# Substitutions in a helical minibinder against a DUF2294 protein

The target was a DUF2294 domain-containing protein from Kibdelosporangium: MLAPELTHGVLRGKGLLDPRTGLPGRELLIDRLGLALTRVKTHGTLVSLVLVPGDDETAVLLRETMREDHTVARYEPDLVAIVAEHPNGDARPIVERVRTVTGARTGWYTSDGTARVHEVLFRAEASLI

The starting design was a 72-residue minibinder: SNEELRREADILKEMVKEAGSNEALKEIVGLAEAVHEKFKGEDPDLALELMSEVLRLLRKARKEIEEREAAQ

Structure prediction before any mutation:
């Protein structure tokens, strides 16, 4: 996979970006999460999926707030997703920052890469309840 | 089967409509987890899609309960 296929313009042309915010959409998030799970399993690190209820304004704010290497995506019309790899711990530092910035409830799940993408998505969503 | 999974999802959605407490909502979360576990090997995309719909309704119901209680 070469960089031109993953550039912003190419991703928009393939419908992989949310047209209102320019952020990754649901399918691209799922792909990014799957790749992250493989990387962390290989490297012995961790990946956290953090889910934040919110609108377009929330999503843009989180993109501006989170590190460049974190994926920030419109996972659902009312739900922003953040994928963050980290060497140890869990999502709590990220969750605390999100709660401070947005005031929103958050759900999250941290994996060592052995969980499947769909399992990570479901568990993070369930944790919001 | 996909028909069975869709039927289970419909049942859970109806239960959310009738839930009036956070305790009832948490029970439904557990049922959704069980349904997801049962069908995720067969059709992971559909299982996630349908159970995420149930979880979306649960998020809305939880928010409505919280707003009502905060207004008191």
């Amino acid at each position: 996979m070469l960089a031109p296929e993953l550039t912003h313009g190419v991703l928009r042309g393939k419908g992989l970006l949310d047209p209102r915010t320019g952020l990754p959409g649901r399918e691209l998030l799922i792909d990014r999460l799957g790749l992250a799970l493989t990387r962390v399993k290989t490297h012995g690190t961790l990946v956290s999926l953090v889910l934040v209820p919110g609108d377009d304004e929330t999503a843009v704010l989180l993109r501006e707030t989170m590190r460049e290497d974190h994926t920030v995506a419109r996972y659902e019309p009312d739900l922003v997703a953040i994928v963050a790899e980290h060497p140890n711990g869990d999502a709590r530092p990220i969750v605390e920052r999100v709660r401070t910035v947005t005031g929103a409830r958050t759900g999250w799940y941290t994996s060592d890469g052995t969980a499947r993408v769909h399992e990570v998505l479901f568990r993070a969503e369930a944790s919001l309840i | 089967s996909n028909e069975e999974l869709r039927r289970e999802a419909d049942i859970l959605k109806e239960m959310v409509k009738e839930a009036g407490s956070n305790e009832a909502l948490k029970e439904i979360v557990g049922l959704a987890e069980a349904v997801h576990e049962k069908f995720k090997g067969e059709d992971p995309d559909l299982a996630l899609e349908l159970m995420s719909e149930v979880l979306r309704l649960l998020r809305k119901a939880r928010k409505e309960i919280e707003e009502r209680e905060a207004a008191q």

Every structure and binding outcome described here was predicted by computation, and none was measured.

The site centred on a target helix bearing H118, E119, F122, E125, A126 and L128, with I129 just beyond it. Nearby lay the target's acidic E76 and D78, nonpolar L79 and basic R105. The binder faced this surface with helices 2 and 3. Its E33, H36, L48, M51 and L55 surrounded target F122, while its K40, R56 and R59 formed salt bridges with target E119, E76 and D78, respectively.

## 1. L55R

L55R scored far below the starting design. The leucine, in binder helix 3, had rested against target F122, E125, A126 and I129, and with arginine there the binder could not be placed reliably. Burying a charge against this largely nonpolar patch was probably too costly.

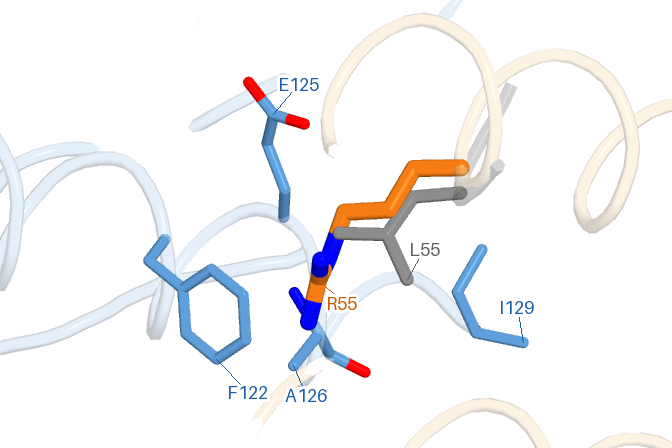
L55R, with the old side chain in gray, the new one in orange, and target F122, E125, A126 and I129 in blue. Throughout, dashed lines are the polar contacts of just the one model drawn; some don't hold up in repeat predictions, and the text doesn't count them.

## 2. R59I

The R59I mutant ranked worse than the start. Isoleucine, further along helix 3, kept the arginine's contacts with target L79, L128 and I129 and added E125, but gave up the salt bridge to target D78. Nonpolar contact apparently could not replace that charge pairing.

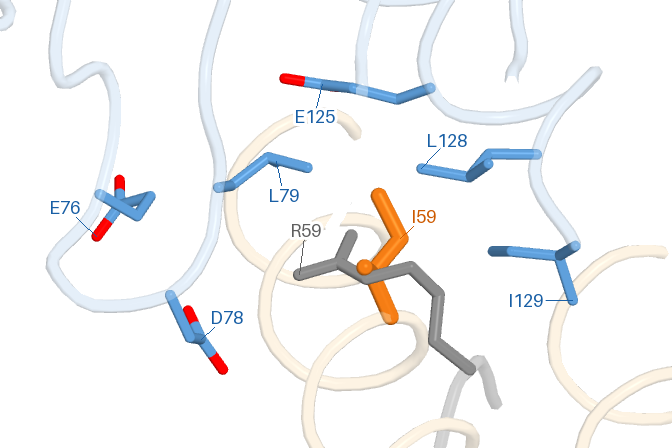
R59I beside target E76, D78, L79, E125, L128 and I129.

## 3. S52R

S52R raised the predicted affinity and became the running best. Serine in helix 3 had only grazed target E125. The longer arginine formed a salt bridge with it, hydrogen-bonded to target Y75 and touched F122, which seemingly outweighed its closeness to the target's positive R26. Elsewhere, binder D45 gained a salt bridge to target R116, while binder R56 lost its bridge to target E76.

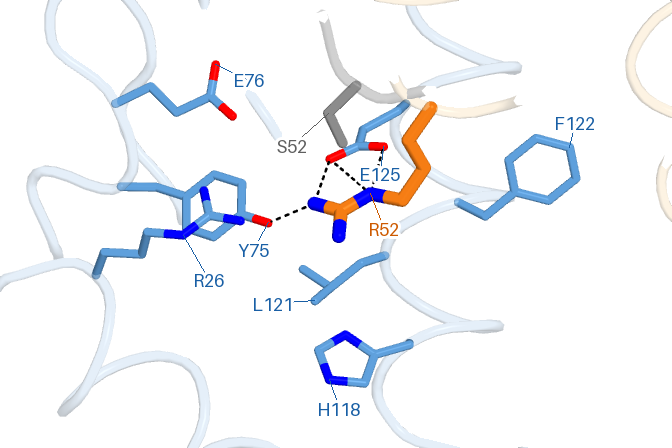
S52R among target residues including R26, Y75, E76, F122 and E125.

## 4. R59N

R59N scored below the running best, the S52R design. There, binder R59 had paired with target E76 and D78, whereas the short, neutral asparagine merely brushed target I129. Binder R62 also lost its hydrogen bond to the target backbone. As with isoleucine, the result suggested a need for a long, positive side chain.

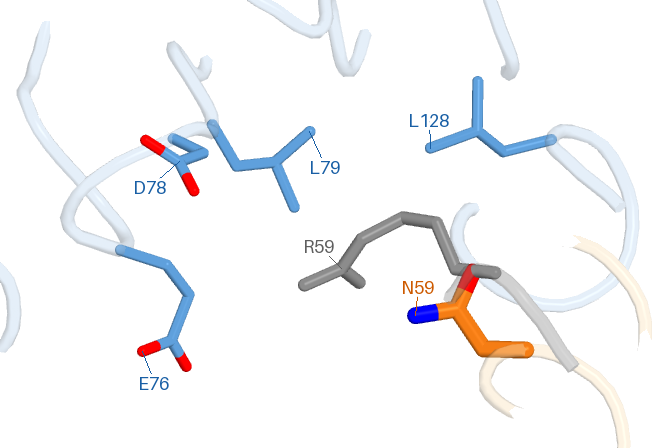
R59N with target E76, D78, L79 and L128.

## 5. L55K

The L55K mutant was expected to be a far weaker binder than the running best. Leucine's fit against target F122, E125, A126 and I129 gave way to a complex with no dependable arrangement. Lysine, like arginine, presumably brought a charge to a place where water could not easily stabilize it.

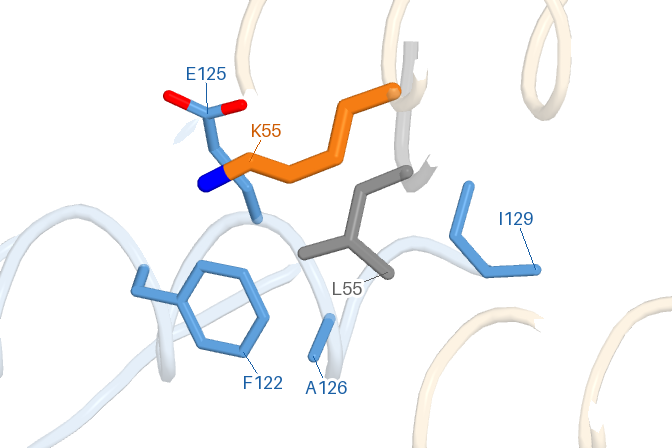
L55K facing target F122, E125, A126 and I129.

## 6. E33P

E33P ranked far worse than the running best. The glutamate had lain against target F122, and the mutant yielded no trustworthy model of the complex. Proline lacks the backbone NH needed for helical hydrogen bonding, so distortion of binder helix 2 may have mattered more than the lost side chain.

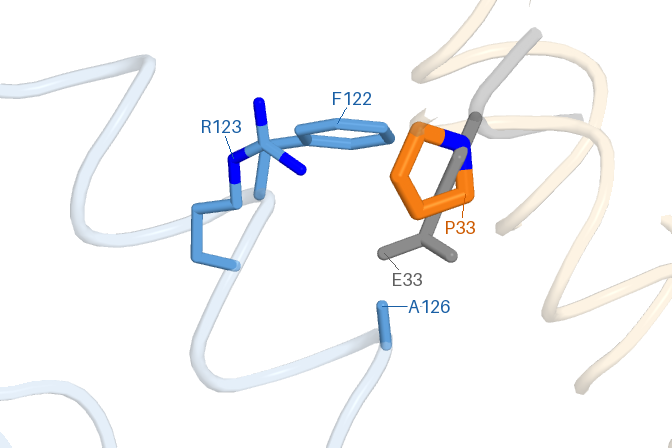
E33P near target F122, R123 and A126.

## 7. D45S

Predicted affinity was lower with D45S. Aspartate, early in helix 3, had formed a salt bridge with target R116, but serine found no lasting partner. Binder L48 and R52 also lost contact with target E119 and F122, respectively. Despite some gains elsewhere, this end of the helix appeared less well held.

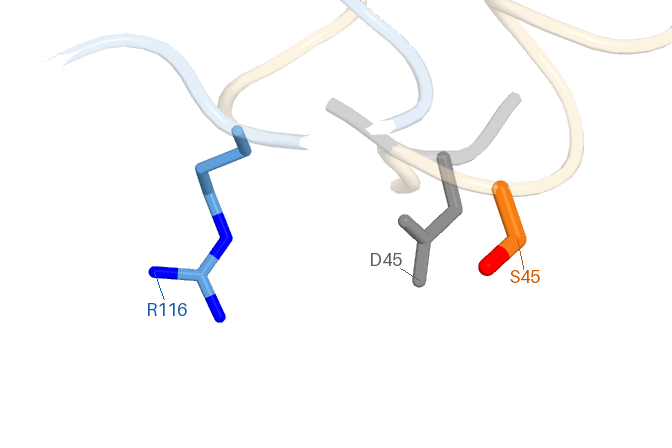
D45S and target R116.

## 8. K26F

K26F scored below the running best. The lysine in binder helix 2 had made only glancing contact with target I129, and phenylalanine made none consistently. Binder V29 drew away from target A126, but these small changes did not clearly explain the result.

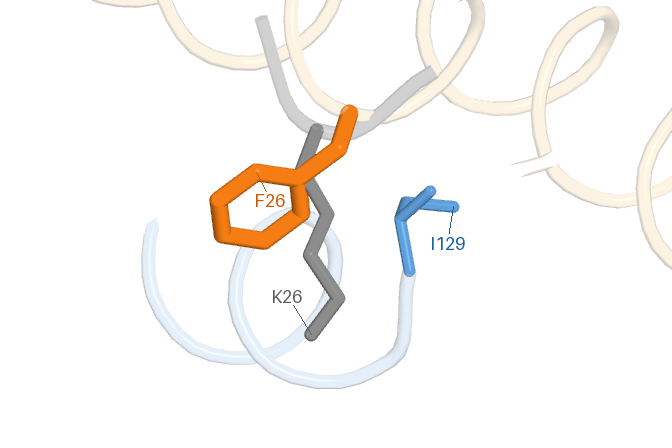
K26F alongside target I129.

## 9. V29M

With V29M, predicted affinity was much lower. Valine in helix 2 had touched target A126 and I129, whereas methionine kept only I129. The salt bridge from binder D45 to target R116 also disappeared, suggesting that a longer side chain in this tight spot shifted the binder as a whole.

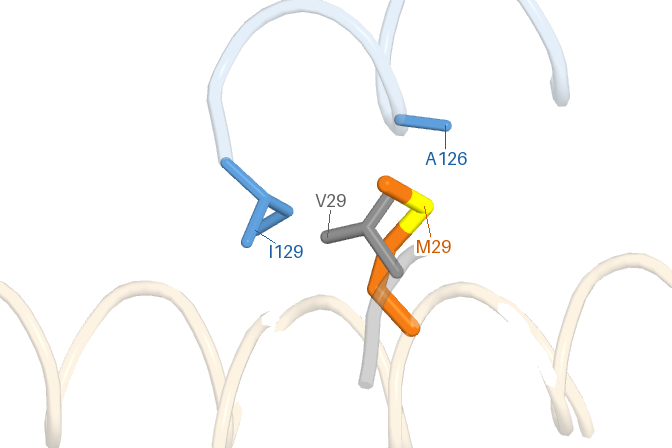
V29M opposite target A126 and I129.

## 10. R62F

R62F ranked far worse than the running best. The arginine, late in helix 3, had leaned on target R105 despite their like charges and hydrogen-bonded to the backbone of target I129. Phenylalanine scarcely reached R105 and its ring could not supply that bond, a likely cause of the decline.

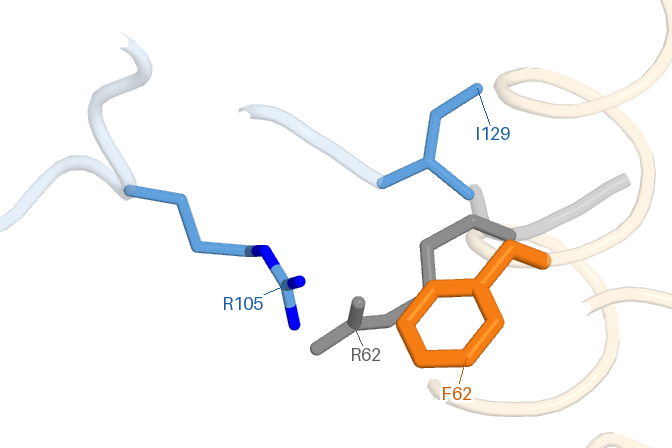
R62F with target R105 and I129.

## 11. N22I

N22I scored above the running best and was carried forward with S52R. Neither side chain at this helix 2 position contacted the target steadily, although binder K26 now met target I129 and binder E33 met target A126. Isoleucine generally suits the body of a helix better than asparagine, so the benefit may have been indirect, but the contacts left the cause uncertain.

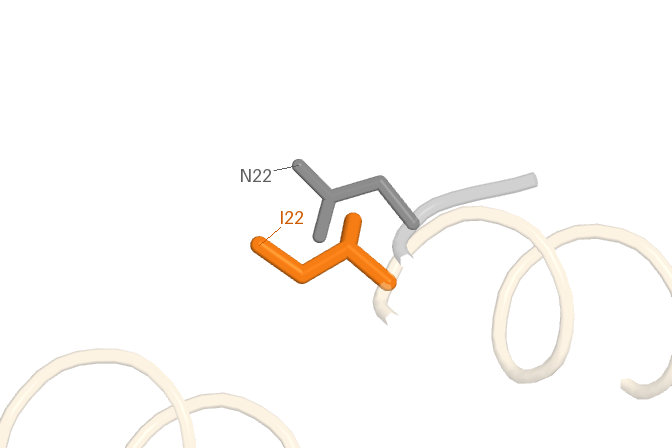
N22I, with no target residue near enough to be drawn.

## 12. E66G

E66G ranked about level with the running best, S52R+N22I, and was not kept. Glycine removed a salt bridge from the far end of helix 3 to target R105. That pairing apparently contributed little, as is common for salt bridges exposed to water.

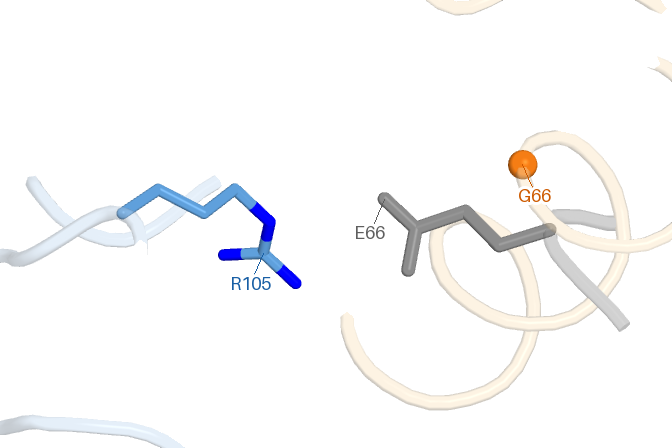
E66G and target R105.

## 13. L55F

The L55F mutant was expected to be a stronger binder and became the running best. Leucine had by now been touching target F122, E125 and A126; phenylalanine kept these and also reached I129. Binder D45 gained a hydrogen bond to target H118, and binder L48 gained contact with target L121. The ring probably covered more of the nonpolar patch without the charge that arginine and lysine had introduced.

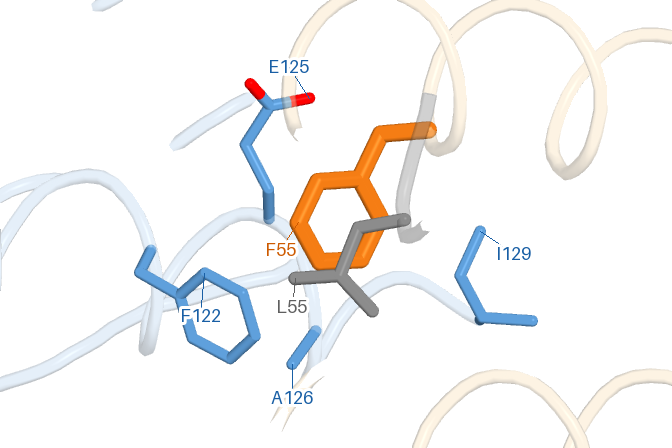
L55F facing target F122, E125, A126 and I129.

## 14. L48S

L48S left predicted affinity about the same and was not carried forward. Leucine in helix 3 had contacted target H118 and L121. Serine lost L121 but stayed against H118 and hydrogen-bonded to it, so a polar interaction may have offset the lost nonpolar surface.

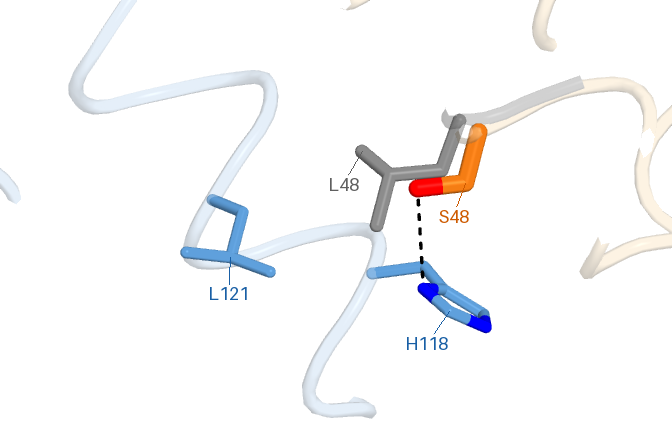
L48S beside target H118 and L121.

## 15. R52V

R52V ranked worse than the running best. In that design, binder R52 lay along target R26 and formed a salt bridge with target E76. Valine only skimmed target R26, Y75, E76 and E125. Like the original serine, it seemed to lack the reach and charge to engage them.

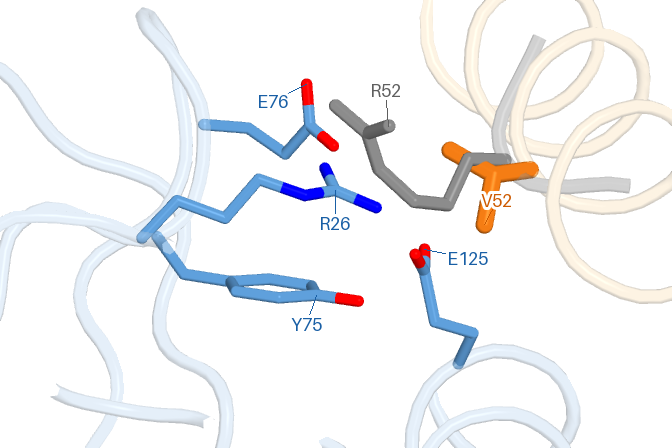
R52V near target R26, Y75, E76 and E125.

## 16. S21D

S21D scored on a par with the running best, which was retained. The position lay in a binder loop, where neither serine nor aspartate had a persistent target contact, consistent with the added charge making little difference.

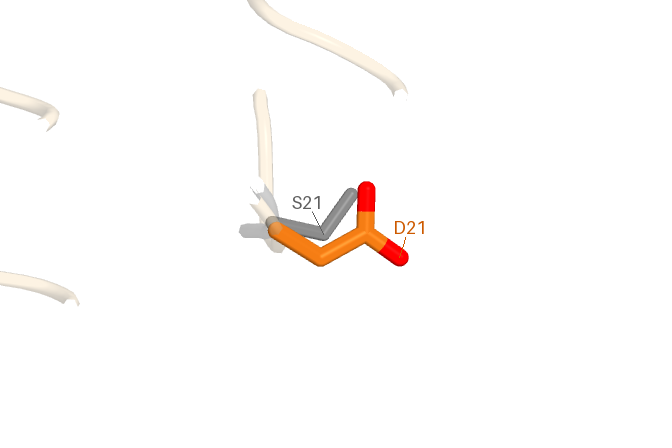
S21D, with no target residue within drawing range.

## 17. V29R

The V29R mutant was expected to be a weaker binder than the running best. Arginine kept valine's contacts with target A126 and I129, so the contacts alone did not explain the drop. Taken with methionine, it suggested that this position preferred a compact side chain.

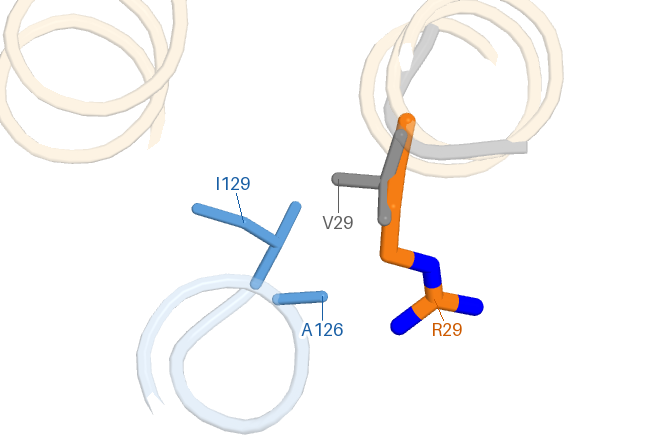
V29R opposite target A126 and I129.

## 18. R52Y

R52Y scored far below the running best. Tyrosine stayed against target R26 and hydrogen-bonded to Y75, but lost the salt bridge to target E76. Binder R56 also came near the like-charged target R26, and binder L48 parted from target L121. Every neutral residue tried here trailed arginine, pointing to charge, and the rigid ring may additionally have disturbed the fit.

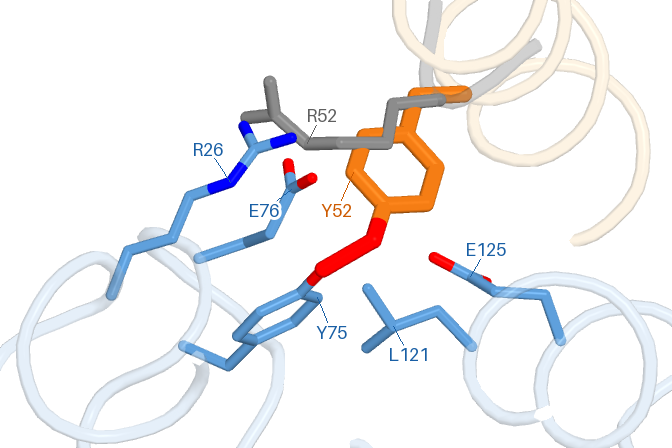
R52Y among target R26, Y75, E76, L121 and E125.

## The final design and the target's preferences

The overall best was S52R+N22I+L55F, which ranked far better than the start and had a confidently predicted interface. Its sequence was: SNEELRREADILKEMVKEAGSIEALKEIVGLAEAVHEKFKGEDPDLALELMREVFRLLRKARKEIEEREAAQ

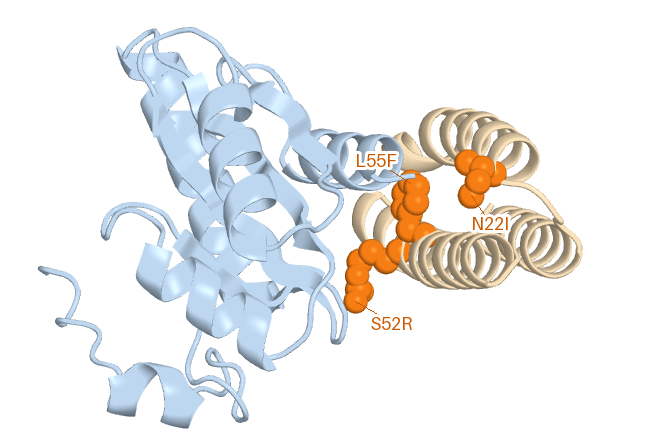
The whole final complex, with the target in pale blue, the binder in pale orange and the side chains that differ from the start as orange spheres.

The predictions favored a nonpolar centre over target F122, A126 and I129. Phenylalanine was the best residue tried at binder position 55, and compact valine the best at 29. Binder H36, M51 and L58 also lined this surface but were not varied.

Around that centre, the predictions favored arginine at binder positions 52 and 59, within reach of the target's acidic E76, D78 and E125, and at 62, where it bonded to the backbone of target I129. Aspartate was preferred to serine at binder position 45, and isoleucine to asparagine at 22, away from direct contact. Binder positions 21, 48 and 66 tolerated the substitutions tried.

The predictions argued against a positive charge at binder position 55, longer side chains at 29, proline at 33, phenylalanine at 26, and neutral replacements for the arginines at 52, 59 and 62.